A tryptophan on a surface loop marks this site on a protein adenylyltransferase from Methanocorpusculum sp., shown here as what may be one domain of the enzyme. The binder is a nanobody, and both chains are numbered sequentially, without an antibody numbering scheme.

Target: MRDHVLSLLAEHIQEIRTRFGIDTLQLFGSVSRGEDTPLSDIDLLYTFQPGALSLEHVAGLEDYLEDLFERRVDLVSRKWINPYFRDTVLREAISV

Starting nanobody: EVQLVESGGGLVQAGGSLRLSCVASGIIRNVNFMAWYRQPPGNERDWVATIFKEEIGYADSVKGRFTVSRDNAKNTLYLQMNSLEPEDTATYYCWDFRYEIWGQGTLVTVSS

In silico complex, binder last:
């Protein structure tokens, strides 16, 4: 699943940046570790271009990605990564 | 439209207990990526505890005294605070990592 997810994100990254104001995306969680199941969510870390953060952009991107992958996508802010989990999440994160 | 609403704050004596609630609504459909922060008077906002999918983490200063739980059927995150100390006096906020949304805060005052 990991390579398929990364390939599909790479194909769409310019549209994602332009349409939703995204600066960076990184894959993390079970998919990034190769520990995913058929029921696993796709977990992504995001940052926004300056001034682009909005609920509409986050919700819109979430819908776009869930349609693209036909499964649940969890978008998590990289800027506000939980201090307790920061090292673990960032160590496994894979840049798109 | 209101996305996160904290409640349950108040005045309590040292050694006492409080249970805070954070009700999520609107775009926030579950409480699986949430945190509690607190801001003592005149200080910066400090991390307290987090639910991150199936994992729960606590700041060292509250470990063993505070417990986070959730009820996704009610879209509600809880913070059970026991053995409260004057140093726990702060405004407590819930936070959603997915949408970068803060609640309005609920004040907890612990008197000696």
């Amino acid at each position: 699943m990991r390579d398929h997810v990364l390939s599909l994100l790479a194909e769409h990254i310019q549209e994602i940046r332009t349409r939703f104001g995204i600066d960076t995306l990184q894959l993390f969680g079970s998919v990034s570790r190769g520990e995913d199941t058929p029921l696993s969510d796709i977990d992504l870390l995001y940052t926004f271009q300056p001034g682009a953060l909005s609920l509409e952009h986050v919700a819109g991107l979430e819908d776009y990605l869930e349609d693209l992958f036909e499964r649940r996508v969890d978008l998590v802010s990289r800027k506000w990564i939980n201090p307790y989990f920061r090292d673990t999440v960032l160590r496994e994160a894979i840049s798109v | 439209e209101v996305q996160l609403v904290e409640s349950g704050g108040g005045l309590v004596q040292a050694g006492g207990s409080l249970r805070l609630s954070c009700v999520a609504s609107g775009i926030i459909r579950n409480v699986n990526f949430m945190a509690w922060y607190r801001q003592p008077p005149g200080n910066e906002r400090d991390w307290v505890a987090t639910i991150f999918k199936e994992e729960i983490g606590y700041a060292d200063s509250v470990k063993g005294r505070f417990t986070v739980s959730r009820d996704n059927a009610k879209n509600t995150l809880y913070l059970q605070m026991n053995s409260l100390e004057p140093e726990d006096t702060a405004t407590y906020y819930c936070w959603d990592f997915r949408y970068e949304i803060w609640g309005q805060g609920t004040l907890v005052t612990v008197s000696s």

All structures and outcomes here are computed, and none has been confirmed by experiment. The tryptophan is the target's W80, which lies against the nanobody's CDR3. Swaps always refer to the nanobody, and each mutant is compared with the baseline, the best design so far.

What does T50→S + R98→T do? In CDR2, T50 touches target N82 and F85; in CDR3, R98 lies against target L75 and hydrogen-bonds through its backbone to target Y46.

Prediction: The calculation strongly favors this mutant, which becomes the baseline. S50 retains only F85, while T98 keeps the old contacts and adds a hydrogen bond to L75's backbone. A short polar side chain may suit this strand, though either swap could be responsible.

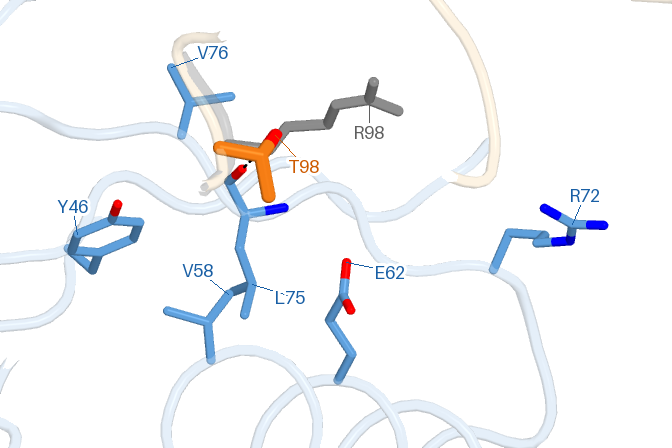
R98→T near target Y46 and L75, with the old side chain gray, the new one orange and target residues blue. Only one of the repeated predictions is pictured each time, with dashes for its possible hydrogen bonds; the text counts only contacts that most of the models share.

How does S50→T + E100→D fare? S50 touches target F85, and CDR3's E100 hydrogen-bonds to target Y46, S77 and W80.

Prediction: It is predicted to bind far worse. T50 regains N82, but D100 merely rests against W80. Aspartate is probably too short to reach glutamate's hydrogen-bond partners.

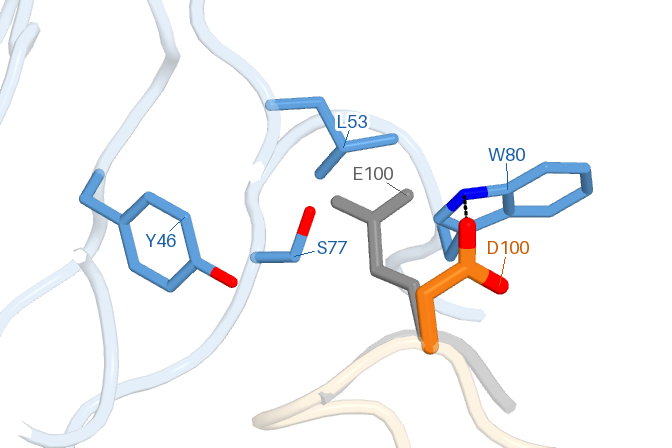
E100→D beside target Y46, S77 and W80.

What about S50→G + K53→N, where S50 meets target F85 and CDR2's K53 forms salt bridges with target D43 and D74?

Prediction: Predicted affinity decreases. G50 only grazes F85, and N53 scarcely reaches D43. Removing a positive charge from this acidic patch is a plausible cost.

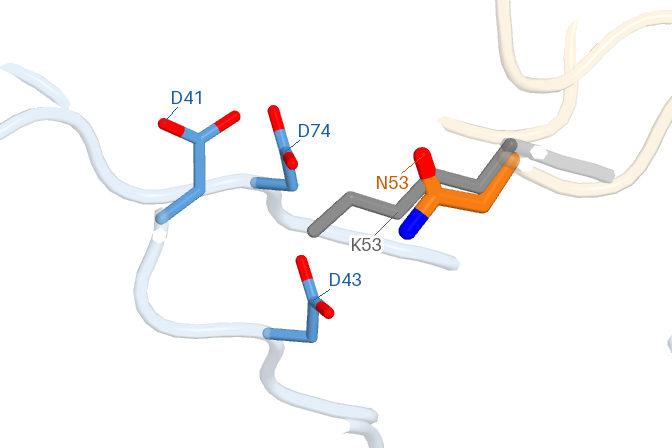
K53→N near target D41, D43 and D74.

What follows from E55→R + E100→I? CDR2's E55 leans on target F85, and E100 bonds to target Y46, S77 and W80.

Prediction: This is a better predicted binder, and both swaps carry forward. R55 keeps F85 and forms a salt bridge with target E92, despite the like charge of target R33 nearby. I100 nestles against target L53, S77 and W80, suggesting that nonpolar contact can stand in for the lost hydrogen bonds.

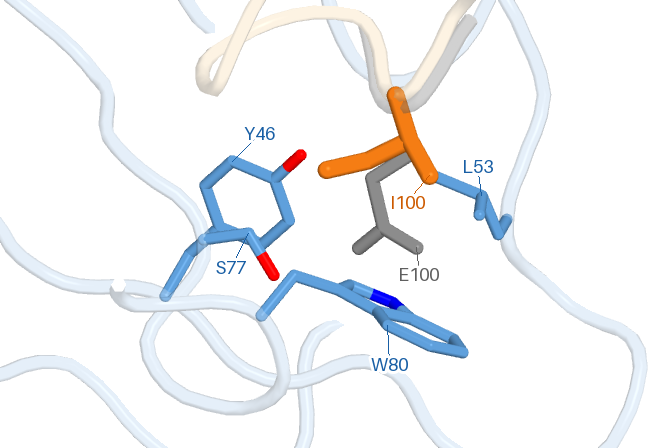
E100→I among target Y46, L53, S77 and W80.

And N30→G + F52→L? CDR1's N30 hydrogen-bonds to target D74, while CDR2's F52 sits among target F28, V76, F85 and V89.

Prediction: The calculation disfavors it. G30 makes no lasting contact, and L52 keeps only F85. Leucine probably underfills the hydrophobic hollow that the ring occupied.

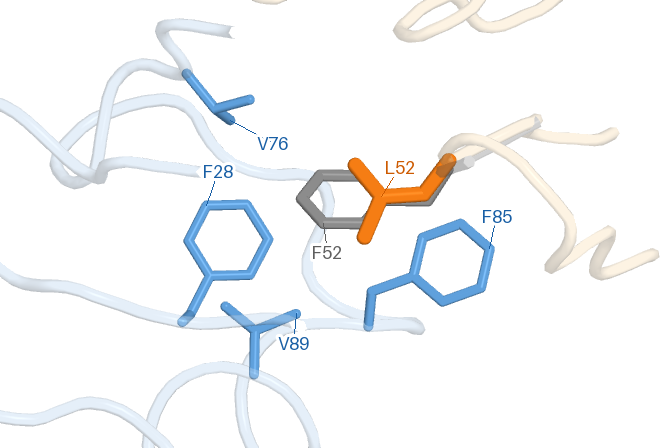
F52→L facing target F28, V76, F85 and V89.

What happens with F33→L + S50→D, given that CDR1's F33 covers target F28, D74 and V76, and S50 touches target F85?

Prediction: Predicted affinity drops sharply. L33 loses F28, and the nanobody's N30 lets go of D74. Although D50 hydrogen-bonds to target N82, placing a charge against F85 may be costly.

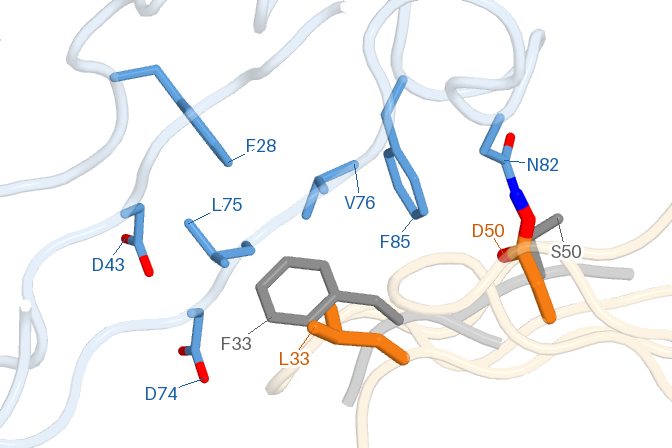
F33→L + S50→D near target F28, D74, V76, N82 and F85.

How does F52→V + W95→Y compare? F52 fills the hollow by target F28 and F85, and CDR3's W95 rests on target W80.

Prediction: It is a much poorer predicted binder. Y95 still meets W80, but V52, like leucine before it, reaches only F85. The hollow again appears to need a larger side chain.

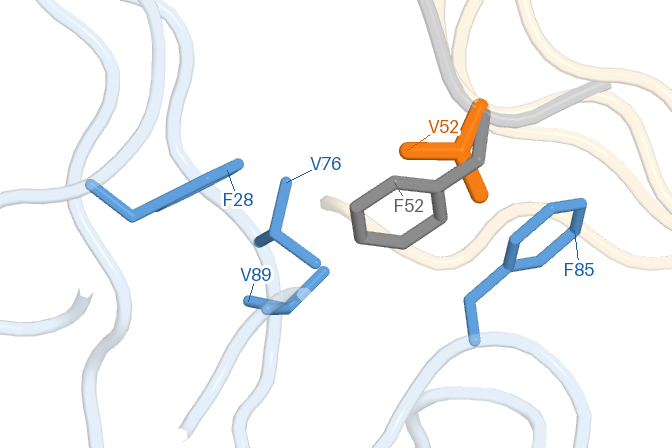
F52→V facing target F28, V76, F85 and V89.

What comes of F33→Y + F97→L? F33 covers target F28, D74 and V76; CDR3's F97 contacts target W80, I81 and N82 and pairs backbone to backbone with target S77.

Prediction: Predicted affinity increases, making this the baseline. Y33 keeps the ring's contacts, and its hydroxyl bonds to target D43. L97 preserves the backbone pairing and lies against V76 and W80. Tyrosine seems suited to a spot where hydrophobic and acidic surfaces meet, though the swaps' contributions are not separated.

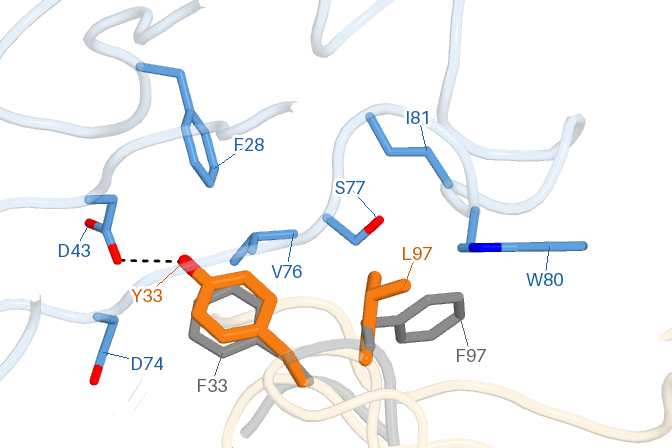
F33→Y + F97→L near target F28, D43, V76, S77 and W80.

What is the effect of T98→D + I101→L in CDR3? T98 bonds to target Y46 and the backbone of target L75, while I101 touches target L55.

Prediction: The mutant is heavily disfavored by the calculation. D98 loses L75 and approaches target D74, which probably repels it. L101 finds no stable partner.

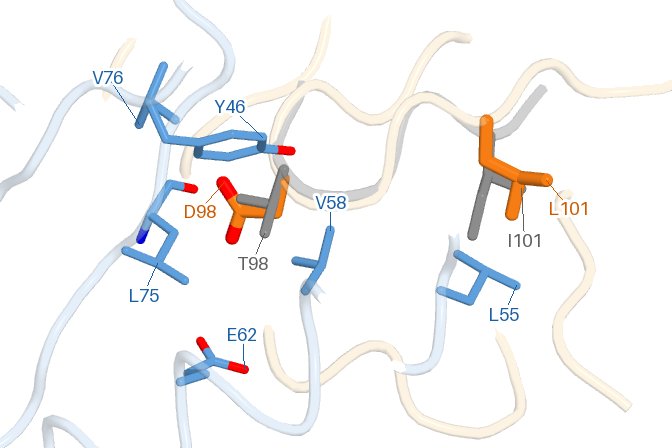
T98→D + I101→L near target Y46, L55 and L75.

What about Y33→N + R55→A? Y33 spans target F28, D43, D74 and V76, and R55 pairs with target E92.

Prediction: This one is predicted to bind worse. N33 hydrogen-bonds to D74 but gives up F28 and D43, while A55 touches only target F85. Losing either the ring or the salt bridge could account for it.

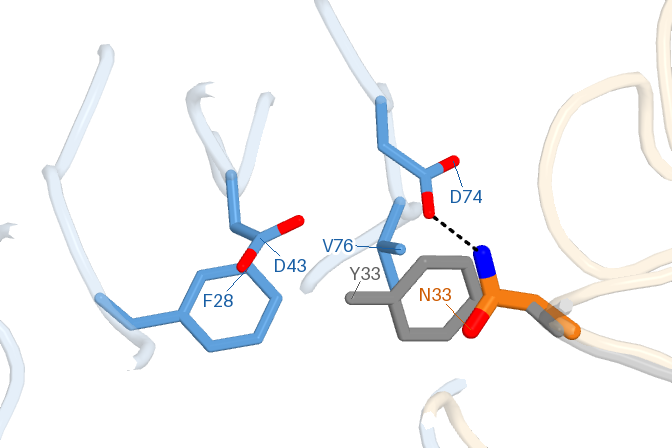
Y33→N near target F28, D43, D74 and V76.

How does Y33→S + G57→D turn out, with Y33 bonded to target D43 and CDR2's G57 just brushing target Y84 and F85?

Prediction: Predicted affinity falls steeply. D57 gains contact with target N82 and Y84, but S33 hardly reaches even target V76. The space vacated by the ring probably outweighs those gains.

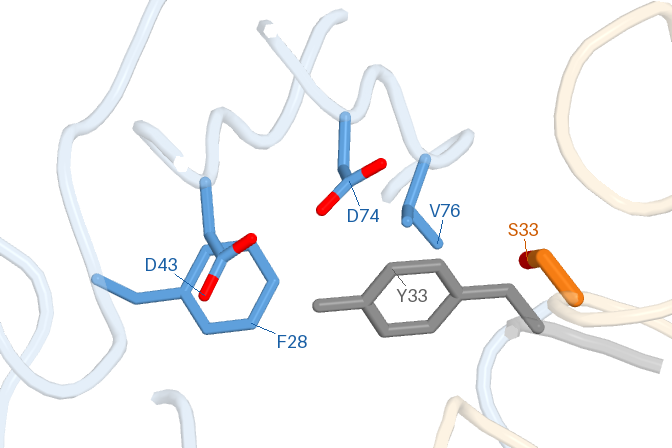
Y33→S near target F28, D43, D74 and V76.

What do the reversions S50→T + I100→E bring? S50 touches target F85, and I100 lies against target S77 and W80.

Prediction: The result is a poorer predicted binder. T50 keeps F85, and E100 recovers its hydrogen bonds to target Y46, S77 and W80, while the nanobody's L97 slips off W80. Those bonds may not repay the cost of stripping water from a charge, although T50 could also be the cause.

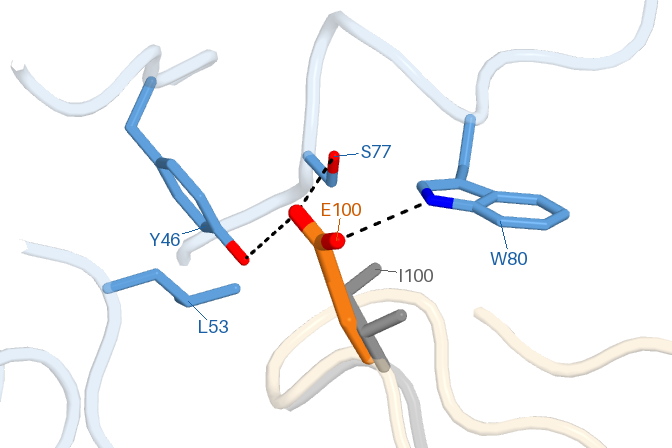
I100→E among target Y46, L53, S77 and W80.

And N30→Y + L97→W, where N30 bonds to target D74 and L97 lies against target V76 and W80?

Prediction: It is disfavored by the calculation. Y30 trades D74 for hydrogen bonds to target E66 and R72. W97 keeps leucine's contacts and adds target N82 and a bond to W80's backbone. These contacts do not readily explain the decline.

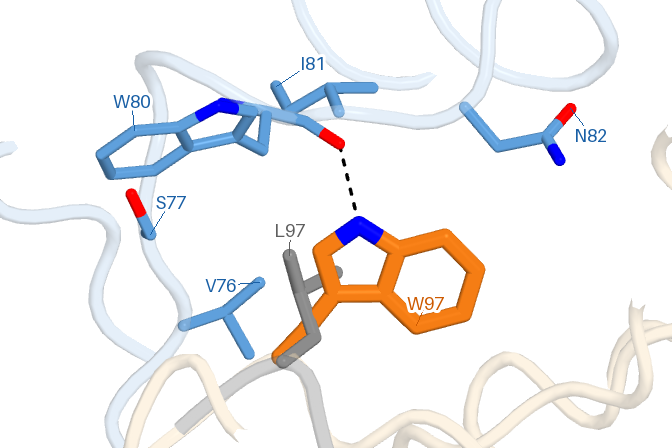
L97→W beside target V76, S77, W80 and N82.

What does N30→H + W95→Y change? N30 bonds to target D74, and W95 rests on target W80.

Prediction: The pair is predicted to bind worse. H30 preserves the D74 bond and adds target R72, whereas Y95 now only skims W80. Reduced aromatic contact is the likelier explanation.

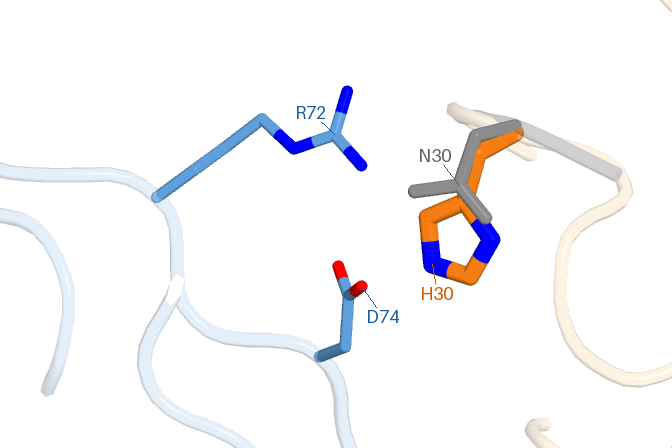
N30→H beside target R72 and D74.

How does N30→D + G57→M fare, given N30's bond to target D74 and G57's faint contact with target Y84 and F85?

Prediction: Predicted affinity decreases greatly. M57 settles against both rings, and D30 forms a salt bridge with target R72 but sits close to D74. Replacing a hydrogen bond with like-charge repulsion probably hurts.

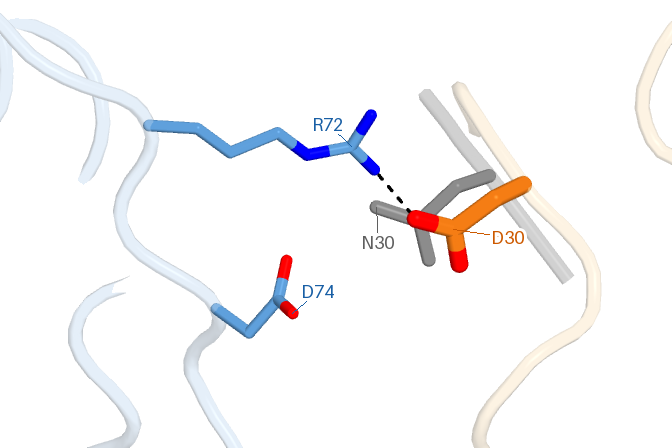
N30→D beside target R72 and D74.

What about Y33→L + T98→L? Y33 spans target F28, D43, D74 and V76, and T98 bonds to target Y46 and L75.

Prediction: This is a far poorer predicted binder. L33 retains only D74, and L98 touches L75 with its hydrogen bonds gone. Leucine apparently replaces neither the ring nor the hydroxyls.

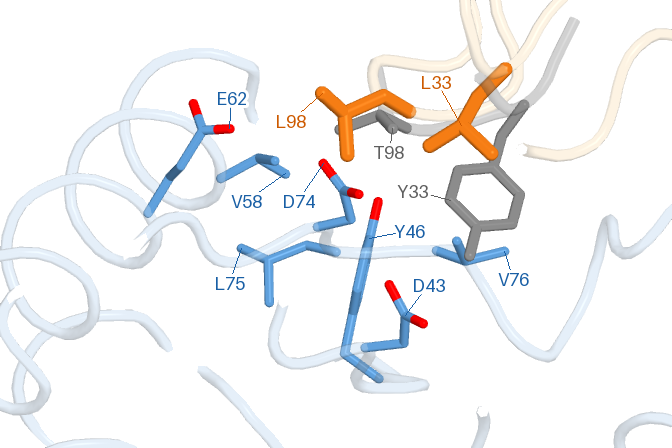
Y33→L + T98→L near target D43, Y46, D74 and L75.

What results from Y33→F + I100→A, where Y33 hydrogen-bonds to target D43 and I100 contacts target S77 and W80?

Prediction: The calculation disfavors the mutant. F33 keeps the ring's contacts but cannot bond to D43, and A100 makes only glancing contact with W80. Both small deletions may contribute.

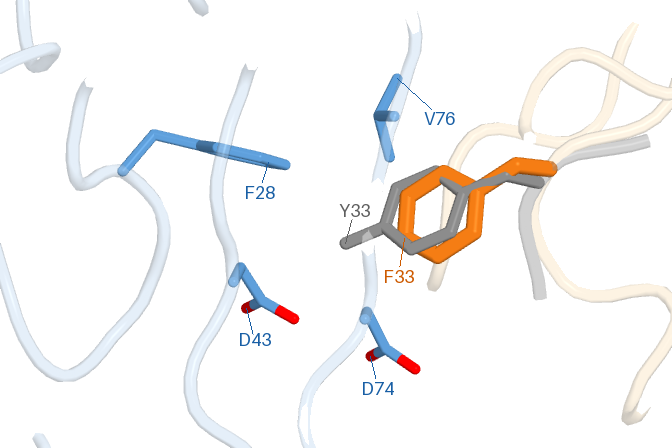
Y33→F near target F28, D43, D74 and V76.

The best design overall carries F33→Y + T50→S + E55→R + F97→L + R98→T + E100→I. It is predicted to bind far better than the starting nanobody, with a confidently modelled interface.

Final nanobody: EVQLVESGGGLVQAGGSLRLSCVASGIIRNVNYMAWYRQPPGNERDWVASIFKERIGYADSVKGRFTVSRDNAKNTLYLQMNSLEPEDTATYYCWDLTYIIWGQGTLVTVSS

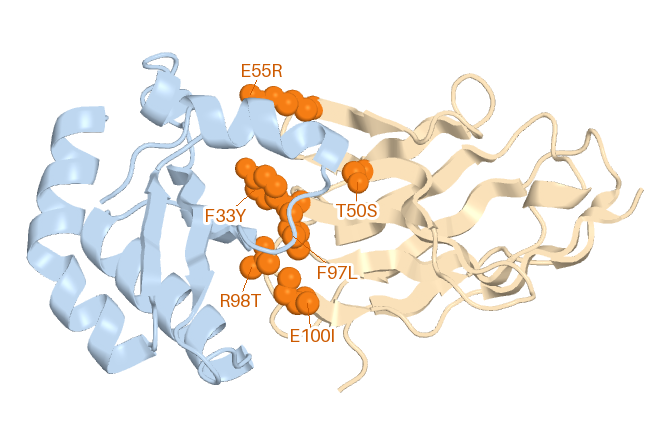
The final complex, with the target pale blue, the nanobody pale orange and side chains that differ from the start as orange spheres.

So what does this target want? Because the swaps come in pairs, single-position preferences remain inferences. The predictions favor aromatic rings over the target's F28 and V76: phenylalanine at nanobody position 52, and tyrosine at 33, which also reaches target D43. Around target W80 they favor nonpolar contact from the nanobody's W95, L97 and I100. Along the adjoining strand, they favor backbone pairing with target S77 and threonine at 98 to bond to target L75.

The target's acidic D41, D43 and D74 suit the nanobody's K53 and neutral N30, while target E92 suits R55, and serine is the favored residue at 50. The predictions argue against shrinking the rings at 33, 52 or 95, and against aspartate at 30 or 98, close to target D74. They also caution that extra hydrogen bonds alone need not make a better design.